Student: The target is a response regulator from Pseudomonadota, possibly just one domain of it, and the binder is a nanobody.

Target: MPDLLRGRTVLVVEDEYYLADDLRRGLEAAGAVVLGPAASLADGLRLIGDGRSPDLAVLDVNLRDVTVYELAEALMARGIPFVFATGYDAARIPERFEAVPKLLKPFEMGALTAALEALAARG

Starting binder: QLQLVESGGGLVQAGGSMRLSCAASGFTSFFWVGWHRQAPGKQRELVAKIIGGLTDYDDSVKGRFTISRDNTKNTVYLQMNSLKVEDTAVYYCAALSIRGGIFSYYWGQGTQVTVSS

A model of the two together, with the target as the first chain:
Amino acid sequence: MPDLLRGRTVLVVEDEYYLADDLRRGLEAAGAVVLGPAASLADGLRLIGDGRSPDLAVLDVNLRDVTVYELAEALMARGIPFVFATGYDAARIPERFEAVPKLLKPFEMGALTAALEALAARG
Amino acid sequence: QLQLVESGGGLVQAGGSMRLSCAASGFTSFFWVGWHRQAPGKQRELVAKIIGGLTDYDDSVKGRFTISRDNTKNTVYLQMNSLKVEDTAVYYCAALSIRGGIFSYYWGQGTQVTVSS
């Protein structure tokens, strides 16, 4: 498959081990370099705090300890495009993130890669 | 509401050509459209896509297949030339839509392409 994600760094924030591993494997198969997966807000913030700048991100809204919104704000401030992965309660996402694309769980890996490619093409 | 309908499949001899069409209704815009195929006993694979104004192809079809879009008819095409028996598969149109900030991935029902030797 063509490699619009090849060499691009994608931050993955997801606290569920098997889902995080599935996301990593699927993105690597598409040619991306995965930053993380980070299982917590704190780990996600640390990963981008060392001067690292991922090209894209996928953020699971529901982390164990807190919501992912502080990290989302940091990515927005740095101009890094991202998508929320969210369950059936997408309407609970704060209005300030209305413009951020959401990918409803469950989703196929092809849907995630297409969404990330769409974000990459715009930027 | 949002619907993808494939047409144009059928029986064709090896070396022949065929054009598939995918009529997209209810879409106000799409950033990503593609054609997948699934051969008997194999996993579904993406063979061609358009994203923005850019096209891309799987190595197995590069130079033989061409994806295109007619925005006035809201239709996506797959022109298949120099067909091989290995191209026999059900071909599916797929598109990514964004509505209300939500990405949704849509499939057509598929159209059978059979290449005989």

Which part of the target matters here?

Tutor: The site combines a helical face, including A111, A114, A115, E117, A118 and A121, with the strand K102 to L104 and loop residues such as L4, P101 and E108. Both chains are numbered sequentially, without an antibody scheme. Every complex we discuss is a model, and every outcome a prediction rather than a measurement.

Student: What does L96V do in the binder's CDR3?

Tutor: The starting design has no reliable placement on the target, so its contacts, including those of L96, are unknown. The edit is predicted to be harmful. The shorter valine leaves the placement unresolved, so no contact explains the result.

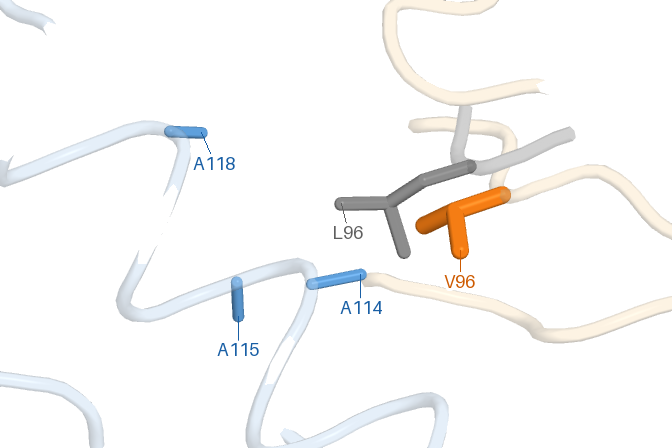
Binder edit L96V is shown with the old side chain in gray, the new one in orange, and target A114, A115 and A118 in blue. Here and below, any dashes link polar atoms that lie close in one sampled model; a bond that most other predictions lack is treated as absent in the text.

Student: And I51F, in CDR2?

Tutor: This design scores below the start. An aromatic ring may be too bulky here, but without a dependable pose for either design that is a guess.

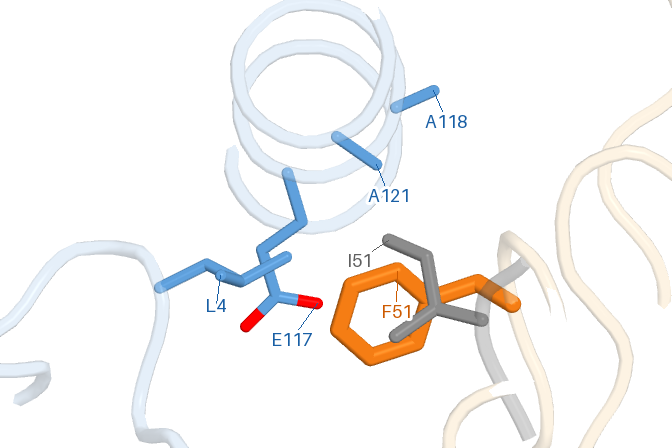
Binder edit I51F is shown with target L4, E117, A118 and A121.

Student: What about W32R/D56S/F103Y, with an edit in each CDR?

Tutor: It is predicted to bind more weakly than the start. Its position on the target is uncertain, and the effects of the three edits cannot be separated.

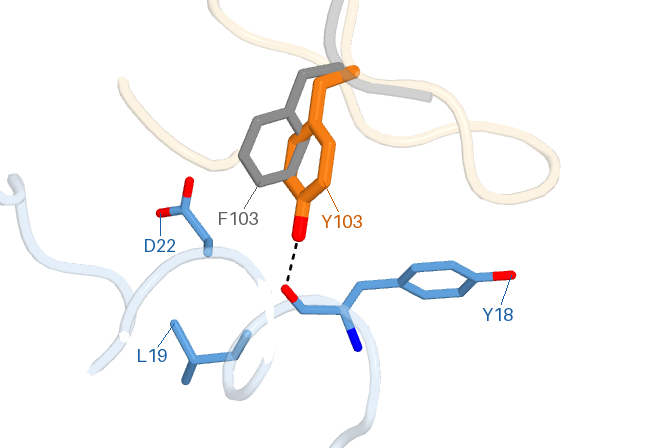
Binder edit F103Y is shown with target Y18, L19 and D22, with the old binder laid onto the new pose.

Student: How does W32N/K49E/I51E compare?

Tutor: The combination is expected to hurt. It replaces two hydrophobic side chains with polar ones and makes CDR2 more negative. Either change could matter, but the model is too uncertain to say.

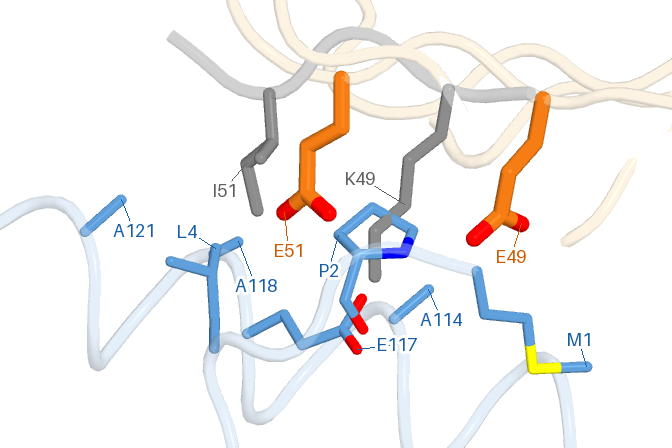
Binder edits I51E and K49E are shown with target residues including L4, A114, E117 and A121.

Student: Suppose the only edit is F103N.

Tutor: That is predicted to be deleterious. No trustworthy pose emerges, though losing ground with a small amide suggests that this CDR3 position prefers something larger or more hydrophobic.

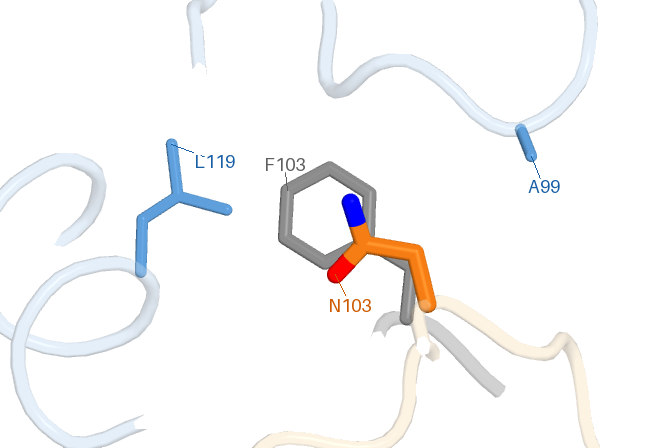
Binder edit F103N is shown with target A99 and L119, with the old binder superimposed on the new pose.

Student: What happens next door, with I102L?

Tutor: It is predicted to be neutral, so the start remains the best design so far. The leucine can be placed, lying against target K102 and L104, but those contacts bring no clear advantage and the edit is not kept.

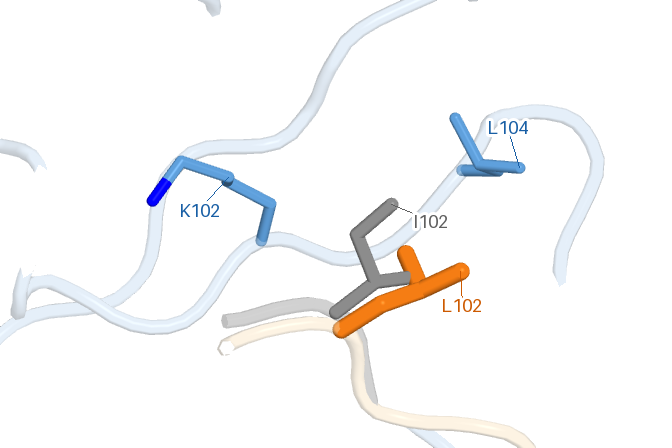
Binder edit I102L is shown with target K102 and L104.

Student: And F31D/D56V/L96F?

Tutor: This scores below the start. CDR1 gains a charge, CDR2 loses one and CDR3 gains a ring, with no settled pose to show which change is responsible.

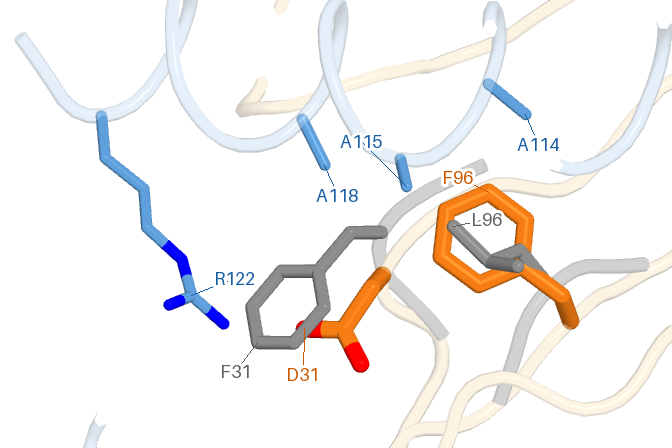
Binder edits L96F and F31D are shown with target A114, A115, A118 and R122.

Student: What comes of F31I/K49Q/D58M?

Tutor: It is predicted to bind more weakly than the start. The binder gives up a ring and two charges together, and its contacts remain unknown, so the cause stays open.

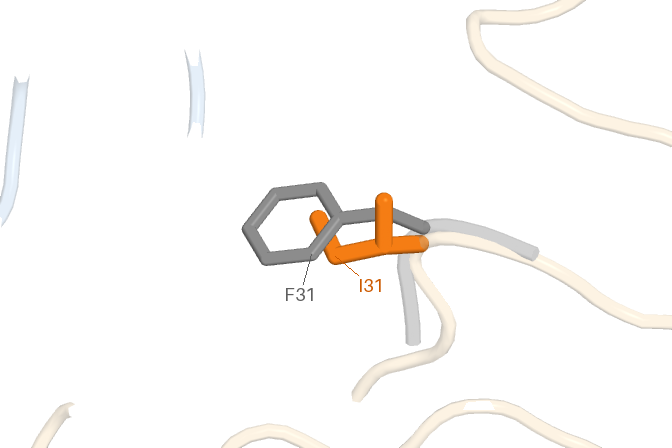
Binder edit F31I is shown with the old binder laid onto the new pose and no target residue close enough to draw.

Student: How does L96N fare?

Tutor: It is expected to hurt. The pose is again unclear, but since both the smaller valine and the polar asparagine fall short, leucine's size and hydrophobicity may each matter here.

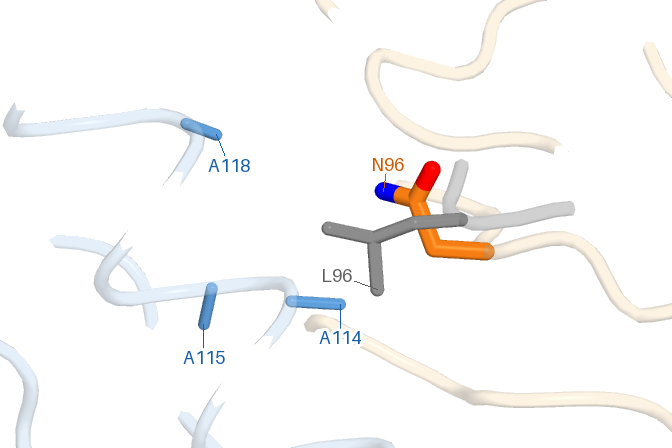
Binder edit L96N is shown with target A114, A115 and A118.

Student: What about W32T alone, in CDR1?

Tutor: The edit is predicted to be harmful, and the start is still the best design so far. Threonine's contacts cannot be assigned, but this single change suggests that tryptophan supplies something a small polar residue cannot.

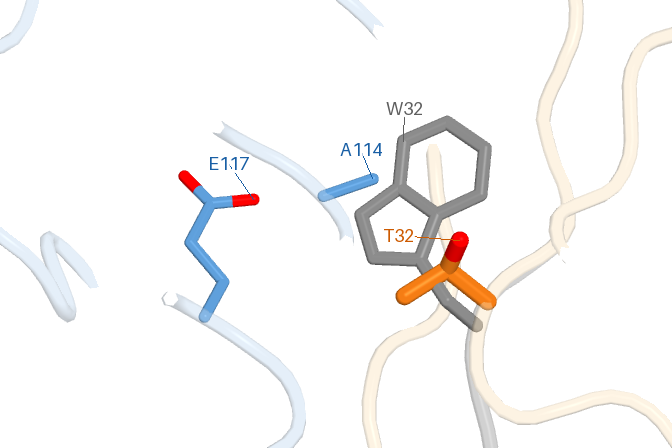
Binder edit W32T is shown with target A114 and E117.

Student: And I98L, in CDR3?

Tutor: What I98 touches is unknown. The new design is predicted to bind far more tightly and becomes the best design so far. It has a defined pose, in which L98 only grazes target P101 and R122. So little contact does not explain so large a gain. Perhaps moving the side chain's branch away from the backbone lets the loop adopt a more suitable shape.

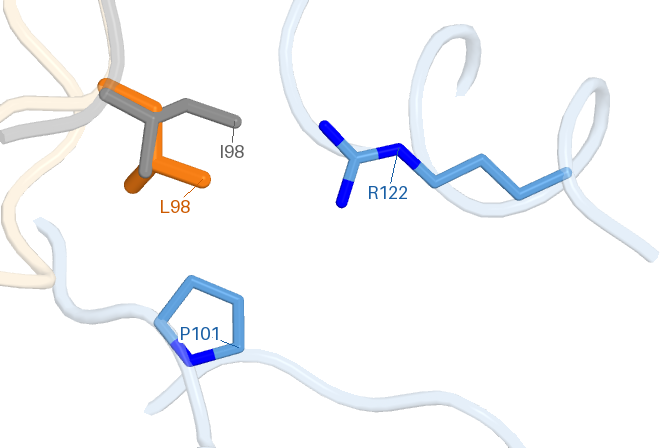
Binder edit I98L is shown with target P101 and R122.

Student: With I98L carried forward, what does G53D do?

Tutor: G53, in CDR2, has no lasting contact with the target. The edit is predicted to be strongly beneficial and is kept. The aspartate has no lasting contact either, but neighboring binder L54 now rests on target L4. Glycine is very flexible, so replacing it may steady the loop and position that leucine.

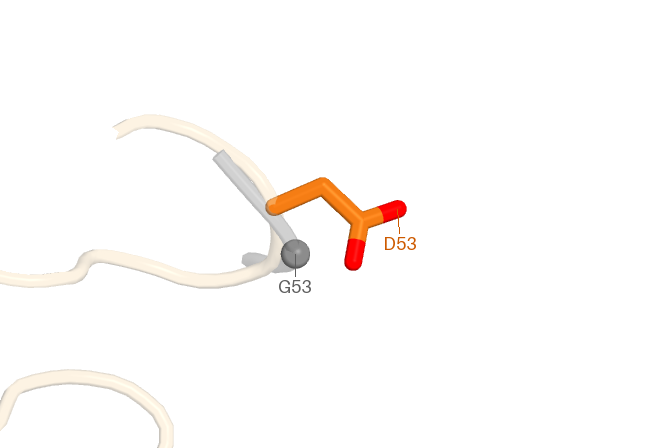
Binder edit G53D is shown with no target residue near enough to draw.

Student: What if W32F is added to I98L/G53D?

Tutor: Binder W32 lies against target A114 and hydrogen bonds to E117. The design scores far below the best design so far. Phenylalanine holds no steady contact, and the losses spread: binder F31 leaves target A121, while binder Y105 and W107 stop packing against target E108. Phenylalanine is smaller and lacks tryptophan's ring NH, so the position probably needs reach and a hydrogen bond donor as well as a ring.

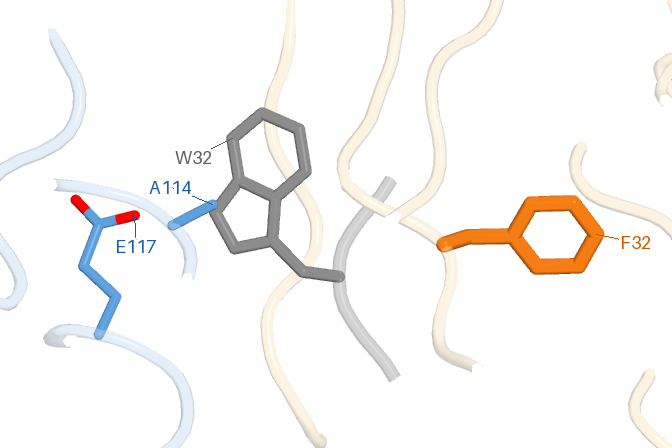
Binder edit W32F is shown with target A114 and E117.

Student: How about G101A/F103Y/Y105E, all in CDR3?

Tutor: Binder G101 and F103 both form backbone hydrogen bonds with the backbone of target K102. The F103 ring sits among target V83, P101, L103 and A115, while binder Y105 covers target E108, G110 and A111. This design is predicted to bind far more weakly.

The backbone bonds survive, and binder A101 and I102 gain contacts with target A99 and K102, respectively. However, Y103 loses target V83 and L103, E105 merely brushes target A111, and binder W107 loses its hydrogen bond and packing with target E108. The added hydroxyl may suit the hydrophobic patch poorly, and E108 may repel the new glutamate, but no single edit can be blamed.

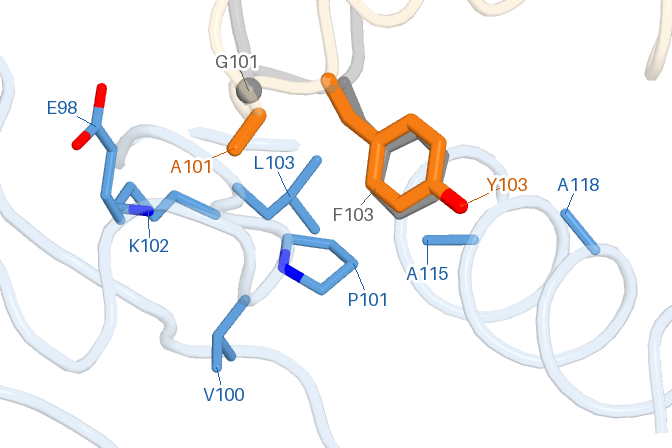
Binder edits F103Y and G101A are shown with target residues including P101, K102, L103 and A115.

Student: What does F103V do on its own?

Tutor: It removes that same ring from target V83, P101, L103 and A115, and is expected to hurt badly. Valine keeps the backbone bond and touches target P101, K102, L103 and A115, but misses V83. Binder L98 and I102 gain packing against target P101 and K102, while binder Y105 and W107 lose theirs against target E108. Valine is probably too short to fill the space. Together with the asparagine result, this points to a need for a large nonpolar side chain.

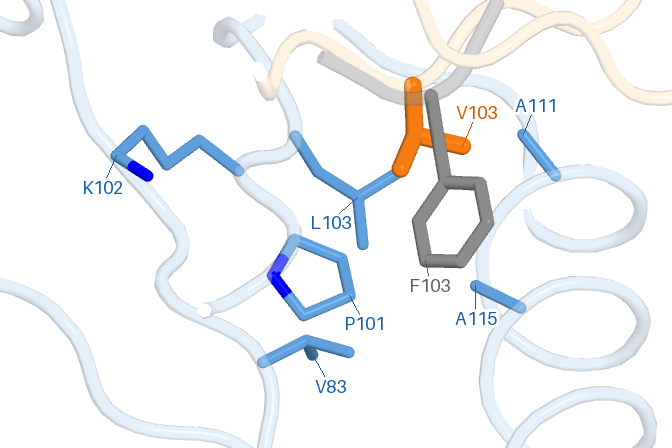
Binder edit F103V is shown with target V83, P101, K102, L103, A111 and A115.

Student: And F30D/F31D/S97T?

Tutor: In CDR1, F31 leans on target A118, A121 and R122, whereas F30 has no steady target contact, and neither does S97 in CDR3. The combination is predicted to be helpful and joins I98L/G53D in the best design so far.

None of the new residues touches the target consistently. Instead, binder I51 moves from target L4 and E117 to A118 and A121, binder L96 gains target A111, and binder F103 loses target L103. The binder may settle differently on the helix, with I51 taking over surface that F31 vacates. Credit belongs to the set, particularly as F31D also appears in an earlier design that scores below the start.

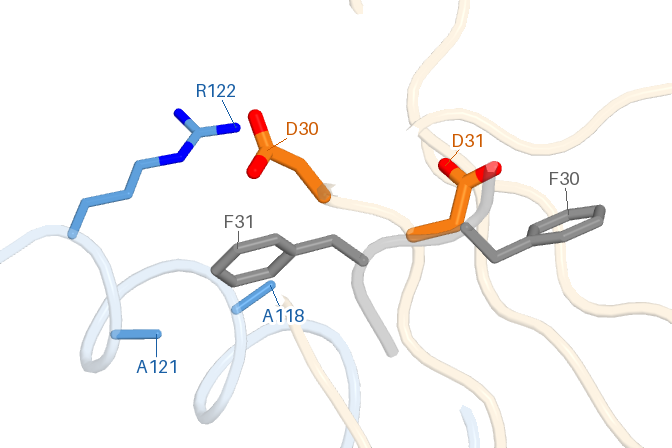
Binder edits F31D and F30D are shown with target A118, A121 and R122.

Student: On that background, what about Y105K?

Tutor: Binder Y105 still lies across target E108, G110 and A111. The edit is predicted to be deleterious and is dropped. Lysine forms a salt bridge with E108 and keeps A111, but loses G110. Elsewhere, binder I51 gains target E117 and binder F103 gains target L119. A likely reading is that a flexible charge pair, competing with water, does not make up for the ring's broad contact.

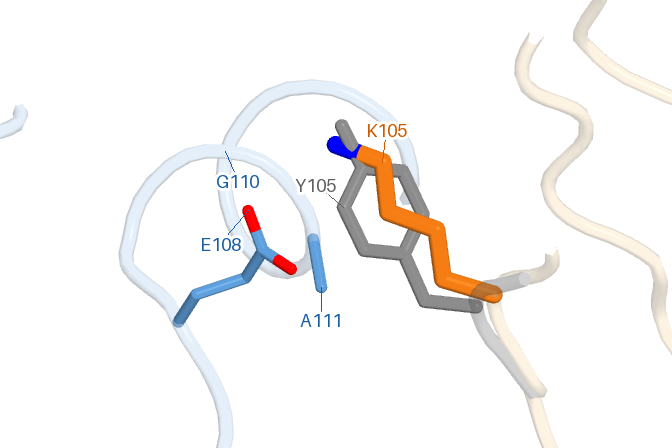
Binder edit Y105K is shown with target E108, G110 and A111.

Student: Which design is best overall?

Tutor: The one carrying F30D/F31D/G53D/S97T/I98L. It is predicted to bind far more tightly than the start, and its interface is modeled with confidence.

Its sequence is: QLQLVESGGGLVQAGGSMRLSCAASGFTSDDWVGWHRQAPGKQRELVAKIIGDLTDYDDSVKGRFTISRDNTKNTVYLQMNSLKVEDTAVYYCAALTLRGGIFSYYWGQGTQVTVSS

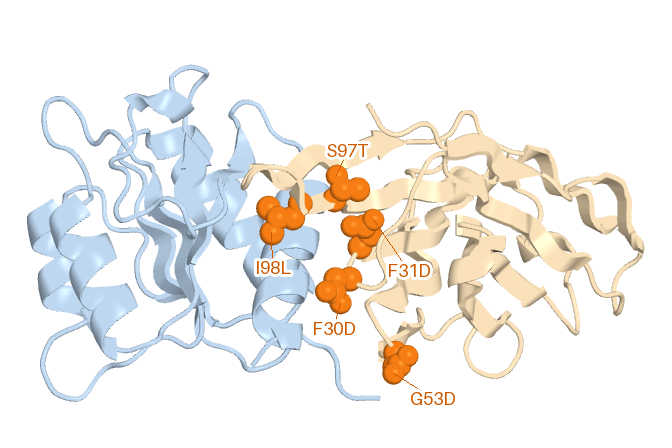
The whole final complex is shown with the target in pale blue, the binder in pale orange and the side chains that differ from the start as orange spheres.

Student: So what does this target want from a binder?

Tutor: The predictions favor hydrophobic cover for its alanine-rich helix, whose small side chains allow a close approach. Binder L96 lies over target A111, A114 and A115, and binder I51 over A118 and A121, while binder L54 meets the target's loop residue L4. Target E117 takes polar partners, with a hydrogen bond from binder W32 and a salt bridge from binder K49.

Along the strand, they favor backbone pairing of binder G101 and F103 with target K102, and a phenylalanine ring reaching target V83, P101, A115 and A118. Binder position 102 touches target L104 and appears to accept isoleucine or leucine. Near target E108, they favor the ring of binder Y105 and a hydrogen bond from framework W107. Binder L98 and D53 matter greatly despite little direct contact, possibly through loop shape.

The predictions argue against smaller side chains at binder positions 32, 96 and 103, phenylalanine at 51, and a charge in place of Y105. Binder D56 sits near the like-charged target D3, but it is only replaced alongside other edits, in designs that score below the start, so the value of removing that charge remains unknown.